Scientist: The target is a DUF4258 domain-containing protein from Methanobacterium.

Target sequence: MTSPIAHALTRLSECNQNQIEIGPHAKDRMEDRNINENLIYDYLVKKDVSGILQQRKNRFKLFYKQDDSRINHDLIIIIDFENSKEKDIKVVTTYEQSVKVRER

Starting nanobody, numbered sequentially: DVQLQESGGGLVQAGGSLRLSCAASGSIDSLYIIGWWRQAPGKEREFVARINSERSTLLADSVKGRFTISIDSAENTLALQMNRLKPEDTAVYYCFAKTESNYWGQGTQVTVSS

Backbone model:
Amino acid sequence: MTSPIAHALTRLSECNQNQIEIGPHAKDRMEDRNINENLIYDYLVKKDVSGILQQRKNRFKLFYKQDDSRINHDLIIIIDFENSKEKDIKVVTTYEQSVKVRER
Amino acid sequence: DVQLQESGGGLVQAGGSLRLSCAASGSIDSLYIIGWWRQAPGKEREFVARINSERSTLLADSVKGRFTISIDSAENTLALQMNRLKPEDTAVYYCFAKTESNYWGQGTQVTVSS
């Protein structure tokens, strides 16, 4: 049937901001890392992933190239898909990662 | 706020082709995503194809190589060219647009006979 990666991309395509949950712990880590919460929503809702890896049955690591060519870091967003009508996506954590690491 | 109107559905024999169109009330170039989903009787709605604001396309595995999705910016329409149709492609096809909200068209019936 549909692969886990293809299914994840489909659910991301349907997802809008009101279906995304960022929990208090994830928000605390984002604050420590100077990652804006609205950036997370914008990337998940509007942007293509540049890479995607499945970490668990319902957990995916998303790689996003940042639009500014001066930025040498990918935005990494780790999400869980939920089977809830209210929240389809839970942000587990997020961070920036040097593009050199992506090369493996 | 975005109104979507599908056209081009119909009855076709297996192996045949159809071209669906979706007219949008606002500029398609301003949408985050525009695409096609379909729903067969007794089944959940399933993804077919979409184009995002960066003009990147994504197609469901079941239609890759047979369906092509495109935008006509001059006519402000989305198109789905469906080739080598199979009976399992029979469904109501819905145009979908994403901005800050999600919008759906009324749907157009595609029936593929054996």

All structures and outcomes here are unverified predictions from a model, not measurements.

What does Tyr32Arg do in the nanobody's CDR1?

Colleague: Predicted binding is much weaker. The tyrosine rests against the target's Val45 and Lys46, and with arginine the model cannot place the nanobody reliably. A flexible cation is probably a poor replacement for a ring beside a lysine. The starting design remains the reference.

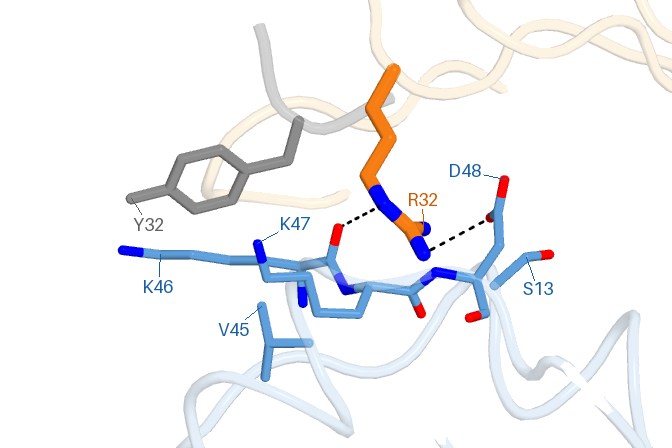
Tyr32Arg near target Val45 and Lys46, with the old side chain gray, the new one orange and target residues blue. These views use one predicted model apiece and draw its polar contacts as dashes; the text follows the consensus of the predictions, so the two can differ.

Scientist: And Glu54Tyr, in CDR2?

Colleague: The calculation strongly disfavors it. The glutamate lies near the target's Asp48 and Asp67, so removing its charge might seem helpful, yet the variant has no dependable binding mode. The contacts don't explain why.

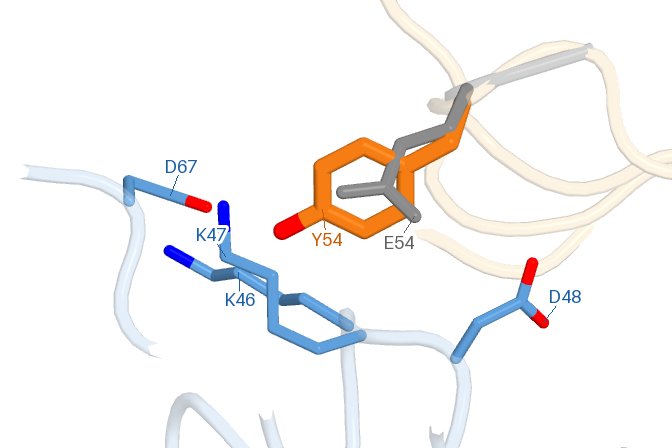
Glu54Tyr overlaid on the reference pose, near target Lys47, Asp48 and Asp67.

Scientist: What about Asn52Thr + Thr57Ile, also in CDR2?

Colleague: This variant is predicted to bind better and becomes the reference. Thr52 keeps the hydrogen bond to target Asp48 and adds packing against it, while Ile57 makes no consistent contact. The binder's Glu100 gains a backbone hydrogen bond to target Asn16, though its Arg50 loses a salt bridge to Asp48. Threonine's snugger fit may help, but neither substitution is tested alone.

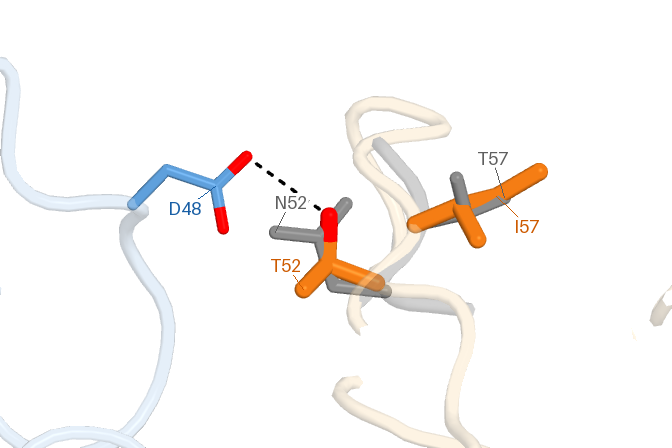
Asn52Thr + Thr57Ile, shown with target Asp48.

Scientist: How does Ser56Leu + Thr99Leu fare?

Colleague: It is far less likely to bind, by the model. Ser56 in CDR2 only grazes target Asp48, and Thr99 in CDR3 hydrogen-bonds to target Asn16 through its backbone. With both leucines, the placement becomes uncertain. Either greasy side chain could be unwelcome beside those polar residues.

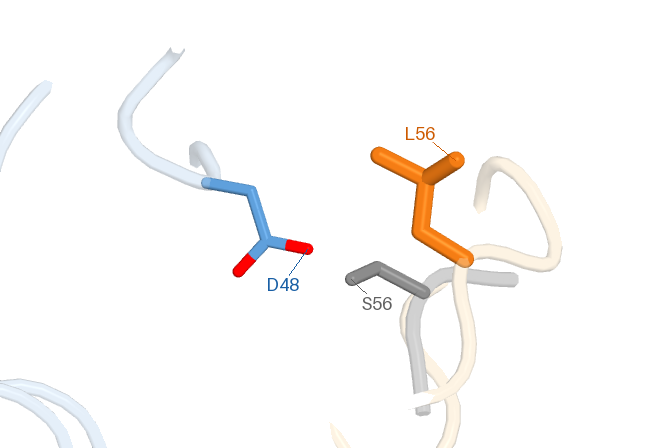
Ser56Leu beside target Asp48.

Scientist: What happens with Lys98Ile, in CDR3?

Colleague: Expect a much weaker binder. The lysine donates hydrogen bonds to the backbone of the target's Leu12, Ser13, Cys15 and Val45, where two helical stretches meet. Isoleucine's side chain can make none of these, which probably explains why no convincing complex emerges.

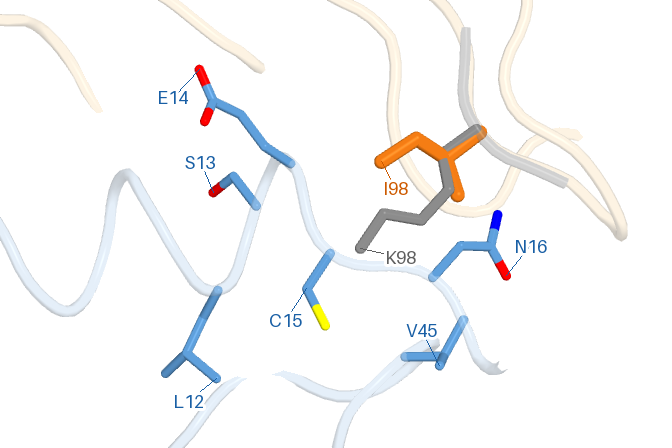
Lys98Ile overlaid on the reference pose, among target Leu12, Ser13, Cys15 and Val45.

Scientist: And Lys98Arg?

Colleague: Predicted binding is again far weaker, with no reliable pose. Positive charge alone is apparently not enough. Lysine's compact ammonium group seems to fit that cluster of backbone oxygens in a way that arginine's broad, flat tip cannot.

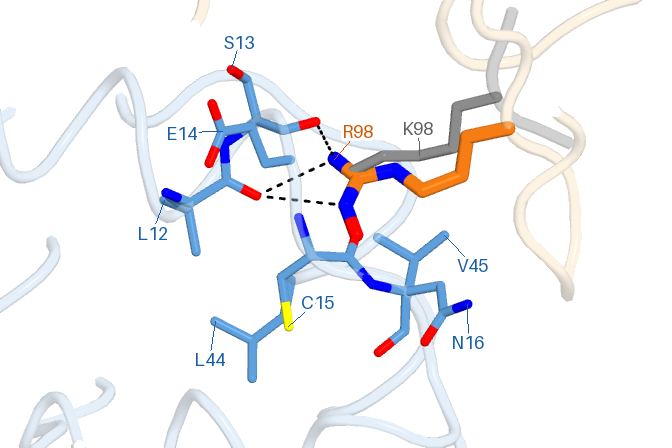
Lys98Arg among target Leu12, Ser13, Cys15 and Val45.

Scientist: What comes of Ser53Lys + Phe96Met?

Colleague: Predicted binding is about the same, so the reference stays. Position 53 in CDR2 loses its faint contact with target Lys46. In CDR3, Phe96 brushes target Ser13 and Glu14, whereas methionine brushes only Ser13. The binder also loses Tyr32's contact with Val45 and the backbone bonds from Thr99 and Glu100 to Asn16, at no evident net cost.

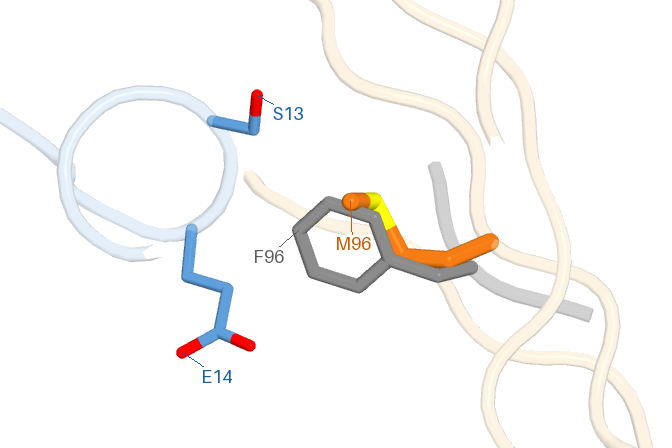
Phe96Met beside target Ser13 and Glu14.

Scientist: How about Leu58Asn + Glu100Ala?

Colleague: The pair is heavily disfavored by the calculation, which finds no settled pose. Leu58 in CDR2 lies against the target's Leu9, a hydrophobic contact that asparagine would serve poorly. Glu100 bonds to target Asn16 through its backbone, which alanine retains. That points toward position 58, without isolating it.

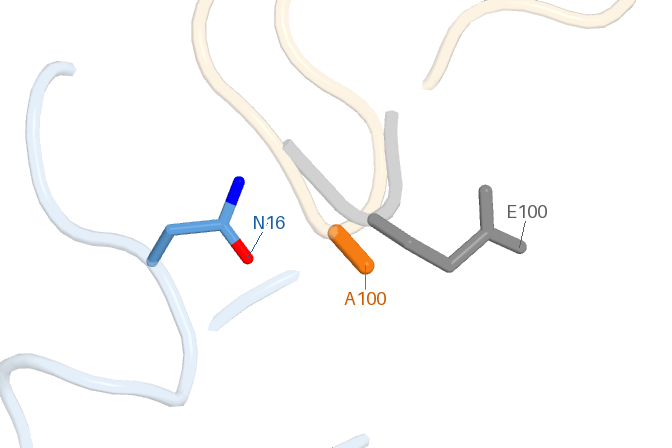
Glu100Ala overlaid on the reference pose, beside target Asn16.

Scientist: What does Tyr32Thr do?

Colleague: It is predicted to bind far worse, and its position on the target is uncertain. Threonine is probably too short to cover the target's Val45 and Lys46 as the tyrosine ring does.

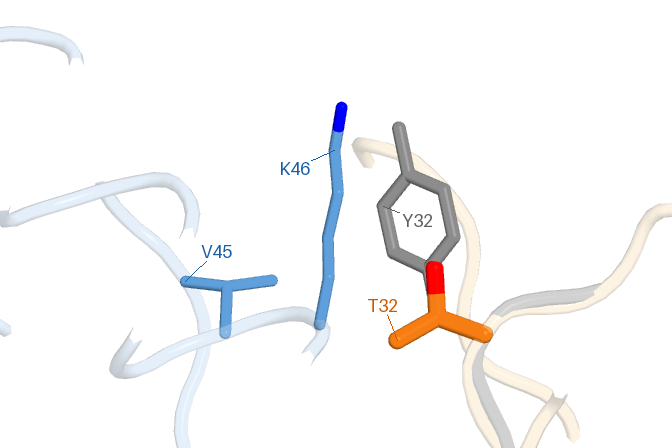
Tyr32Thr overlaid on the reference pose, near target Val45 and Lys46.

Scientist: And Leu58Ile?

Colleague: By the model, binding becomes much less likely. Isoleucine is just as hydrophobic, but it branches closer to the backbone, and the complex is no longer well defined. The contact with target Leu9 seems to depend on shape too.

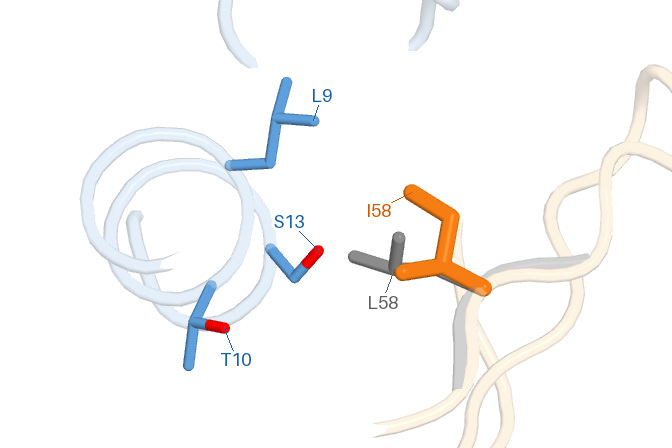
Leu58Ile overlaid on the reference pose, near target Leu9, Thr10 and Ser13.

Scientist: What about Ile33Val, in CDR1?

Colleague: Predicted binding is much stronger, making this the new reference. Valine keeps isoleucine's contact with target Ser13, and the binder's Phe96 now sits firmly against target Glu14. Removing one methyl group may let the nanobody settle closer to that helix.

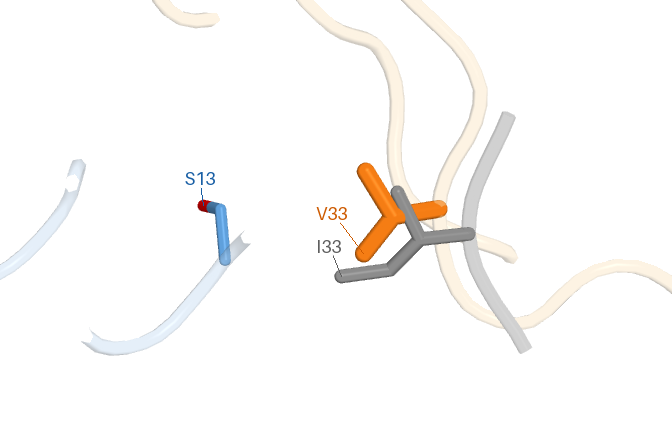
Ile33Val beside target Ser13.

Scientist: How does Leu31Phe + Ser56Gly turn out?

Colleague: The calculation favors it, and it takes over as the reference. Position 31 in CDR1 has no lasting target contact before or after, and Gly56 skims target Asp48 as serine does. The binder's Glu54 gains packing against target Lys47, while Glu100 loses its backbone bond to Asn16. Glycine may let CDR2 adjust, but the credit belongs to the pair.

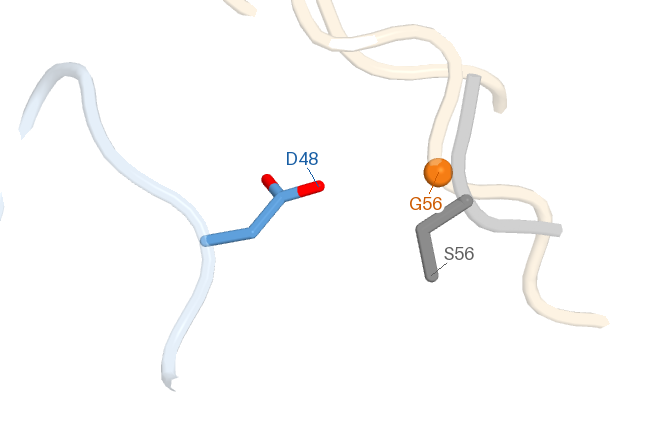
Ser56Gly beside target Asp48.

Scientist: What of Arg50Tyr + Leu58Phe, both in CDR2?

Colleague: This variant is expected to be a far weaker binder. Tyr50 still touches target Ser13 but lacks arginine's hydrogen bond to it. Phe58 still meets target Leu9, and the binder's Lys98 gains packing against Ser13. The lost bond or the bulk of the rings could be responsible.

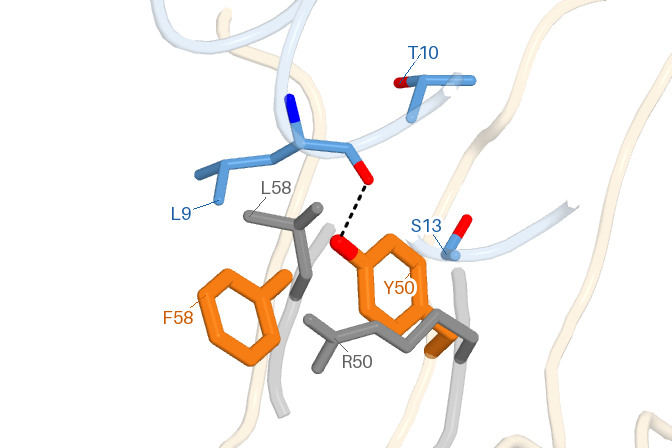
Arg50Tyr + Leu58Phe near target Leu9, Thr10 and Ser13.

Scientist: And Tyr32Thr + Ser53Thr?

Colleague: Predicted binding is far weaker, with no trustworthy placement. Ser53 makes only glancing contact with target Lys46, whereas Tyr32 covers both Val45 and Lys46. Tyr32Thr alone is already strongly disfavored in an earlier reference, so it is the likelier cause.

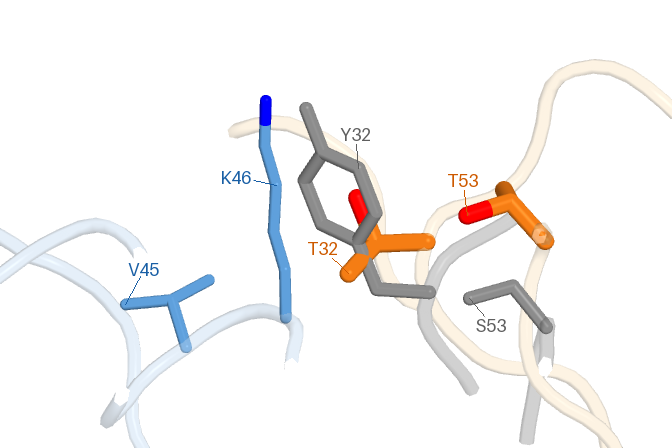
Tyr32Thr + Ser53Thr near target Val45 and Lys46.

Scientist: What happens with Tyr32Phe + Phe96Asn?

Colleague: The model rates it much less likely to bind and cannot settle on a pose. Phe32 keeps a ring for the target's Val45 and Lys46 but drops the hydroxyl. Asn96 gives up the ring that lies against target Glu14. Either loss could matter.

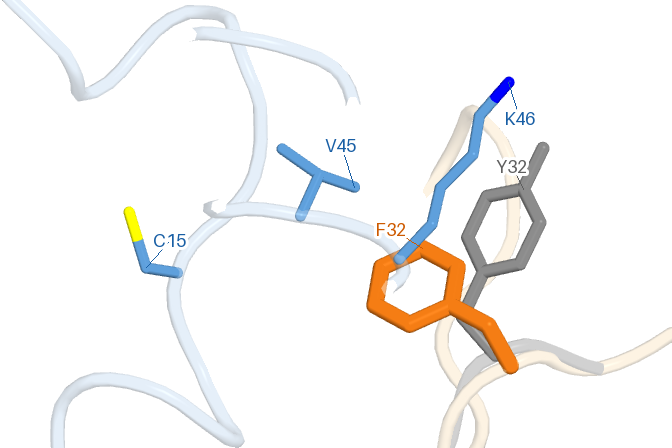
Tyr32Phe overlaid on the reference pose, near target Cys15, Val45 and Lys46.

Scientist: How about Ser101Tyr, in CDR3?

Colleague: Predicted binding is essentially unchanged, and the reference stands. Both side chains only graze target Asn16, suggesting an edge position with room for a ring but little for it to hold.

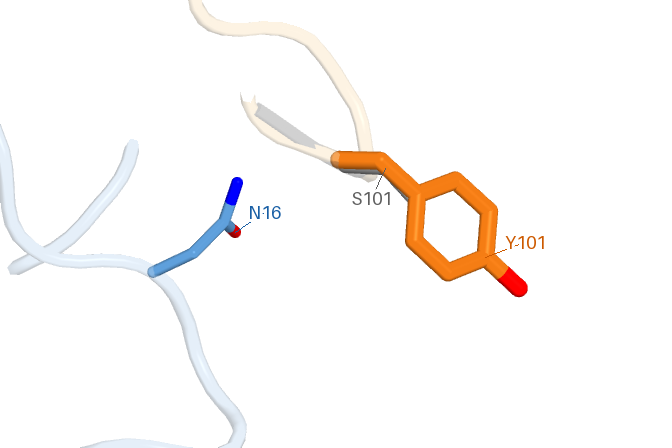
Ser101Tyr beside target Asn16.

Scientist: And Arg50His?

Colleague: It is predicted to bind much worse, without a well-defined complex. Arginine both lies against target Ser13 and hydrogen-bonds to it, and histidine is probably too short to do the same. Tyrosine also lacks that bond, consistent with a need for arginine's reach.

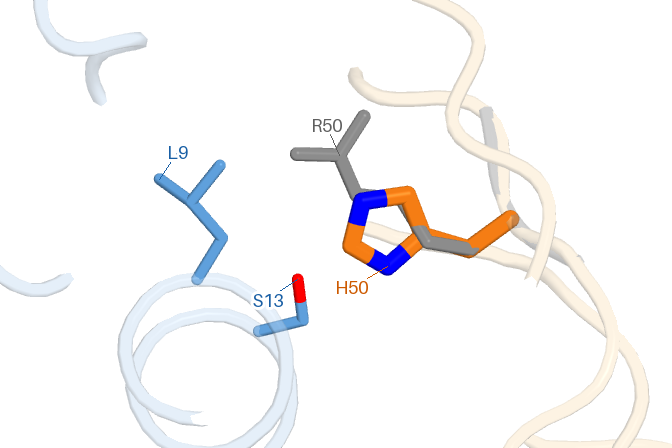
Arg50His overlaid on the reference pose, near target Leu9 and Ser13.

Scientist: Which design comes out best overall?

Colleague: The one carrying Leu31Phe + Ile33Val + Asn52Thr + Ser56Gly + Thr57Ile. It is predicted to bind far better than the start, with a confidently modelled interface.

Its sequence is: DVQLQESGGGLVQAGGSLRLSCAASGSIDSFYVIGWWRQAPGKEREFVARITSERGILLADSVKGRFTISIDSAENTLALQMNRLKPEDTAVYYCFAKTESNYWGQGTQVTVSS

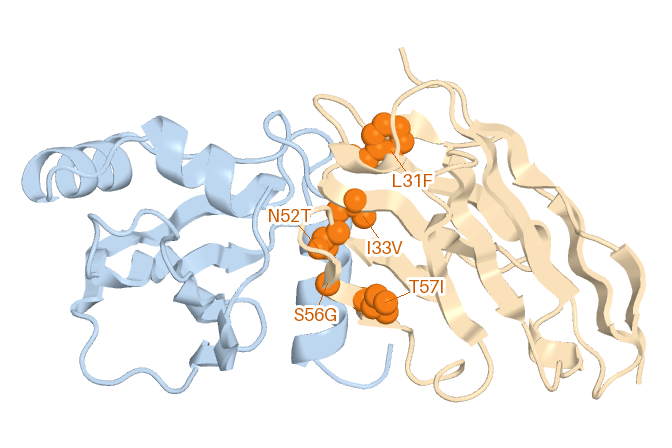
The final complex, with the target pale blue, the binder pale orange and side chains that differ from the start as orange spheres.

Scientist: So what does this target want from a binder?

Colleague: The predictions favor a close fit along the target's Leu9 to Asn16 and Val45 to Asp48. In the binder, they favor lysine at 98 for the backbone oxygens, tyrosine at 32 over Val45 and Lys46, and leucine at 58 against Leu9. At Ser13, they prefer a small valine at 33 and a hydrogen-bonding arginine at 50.

Around the target's Asp48, the favored CDR2 has threonine at 52 and glycine at 56, each introduced with a partner substitution. It keeps Glu54, which forms a salt bridge with Lys47 in the final model.

The target's Glu14 is held by the binder's Phe96 and by the framework residues Trp37 and Arg45, through packing, a hydrogen bond and a salt bridge respectively. Framework Phe47 covers target Thr10, while Thr99 and Asn102 hydrogen-bond to target Asn16. Of these, Trp37, Arg45, Phe47 and Asn102 are never varied.

Binder position 101 appears tolerant, as does 53. The calculations argue against shortening Tyr32 or Arg50, putting tyrosine at 54, or assuming that a similar side chain will do, since even Lys98Arg and Leu58Ile are strongly disfavored.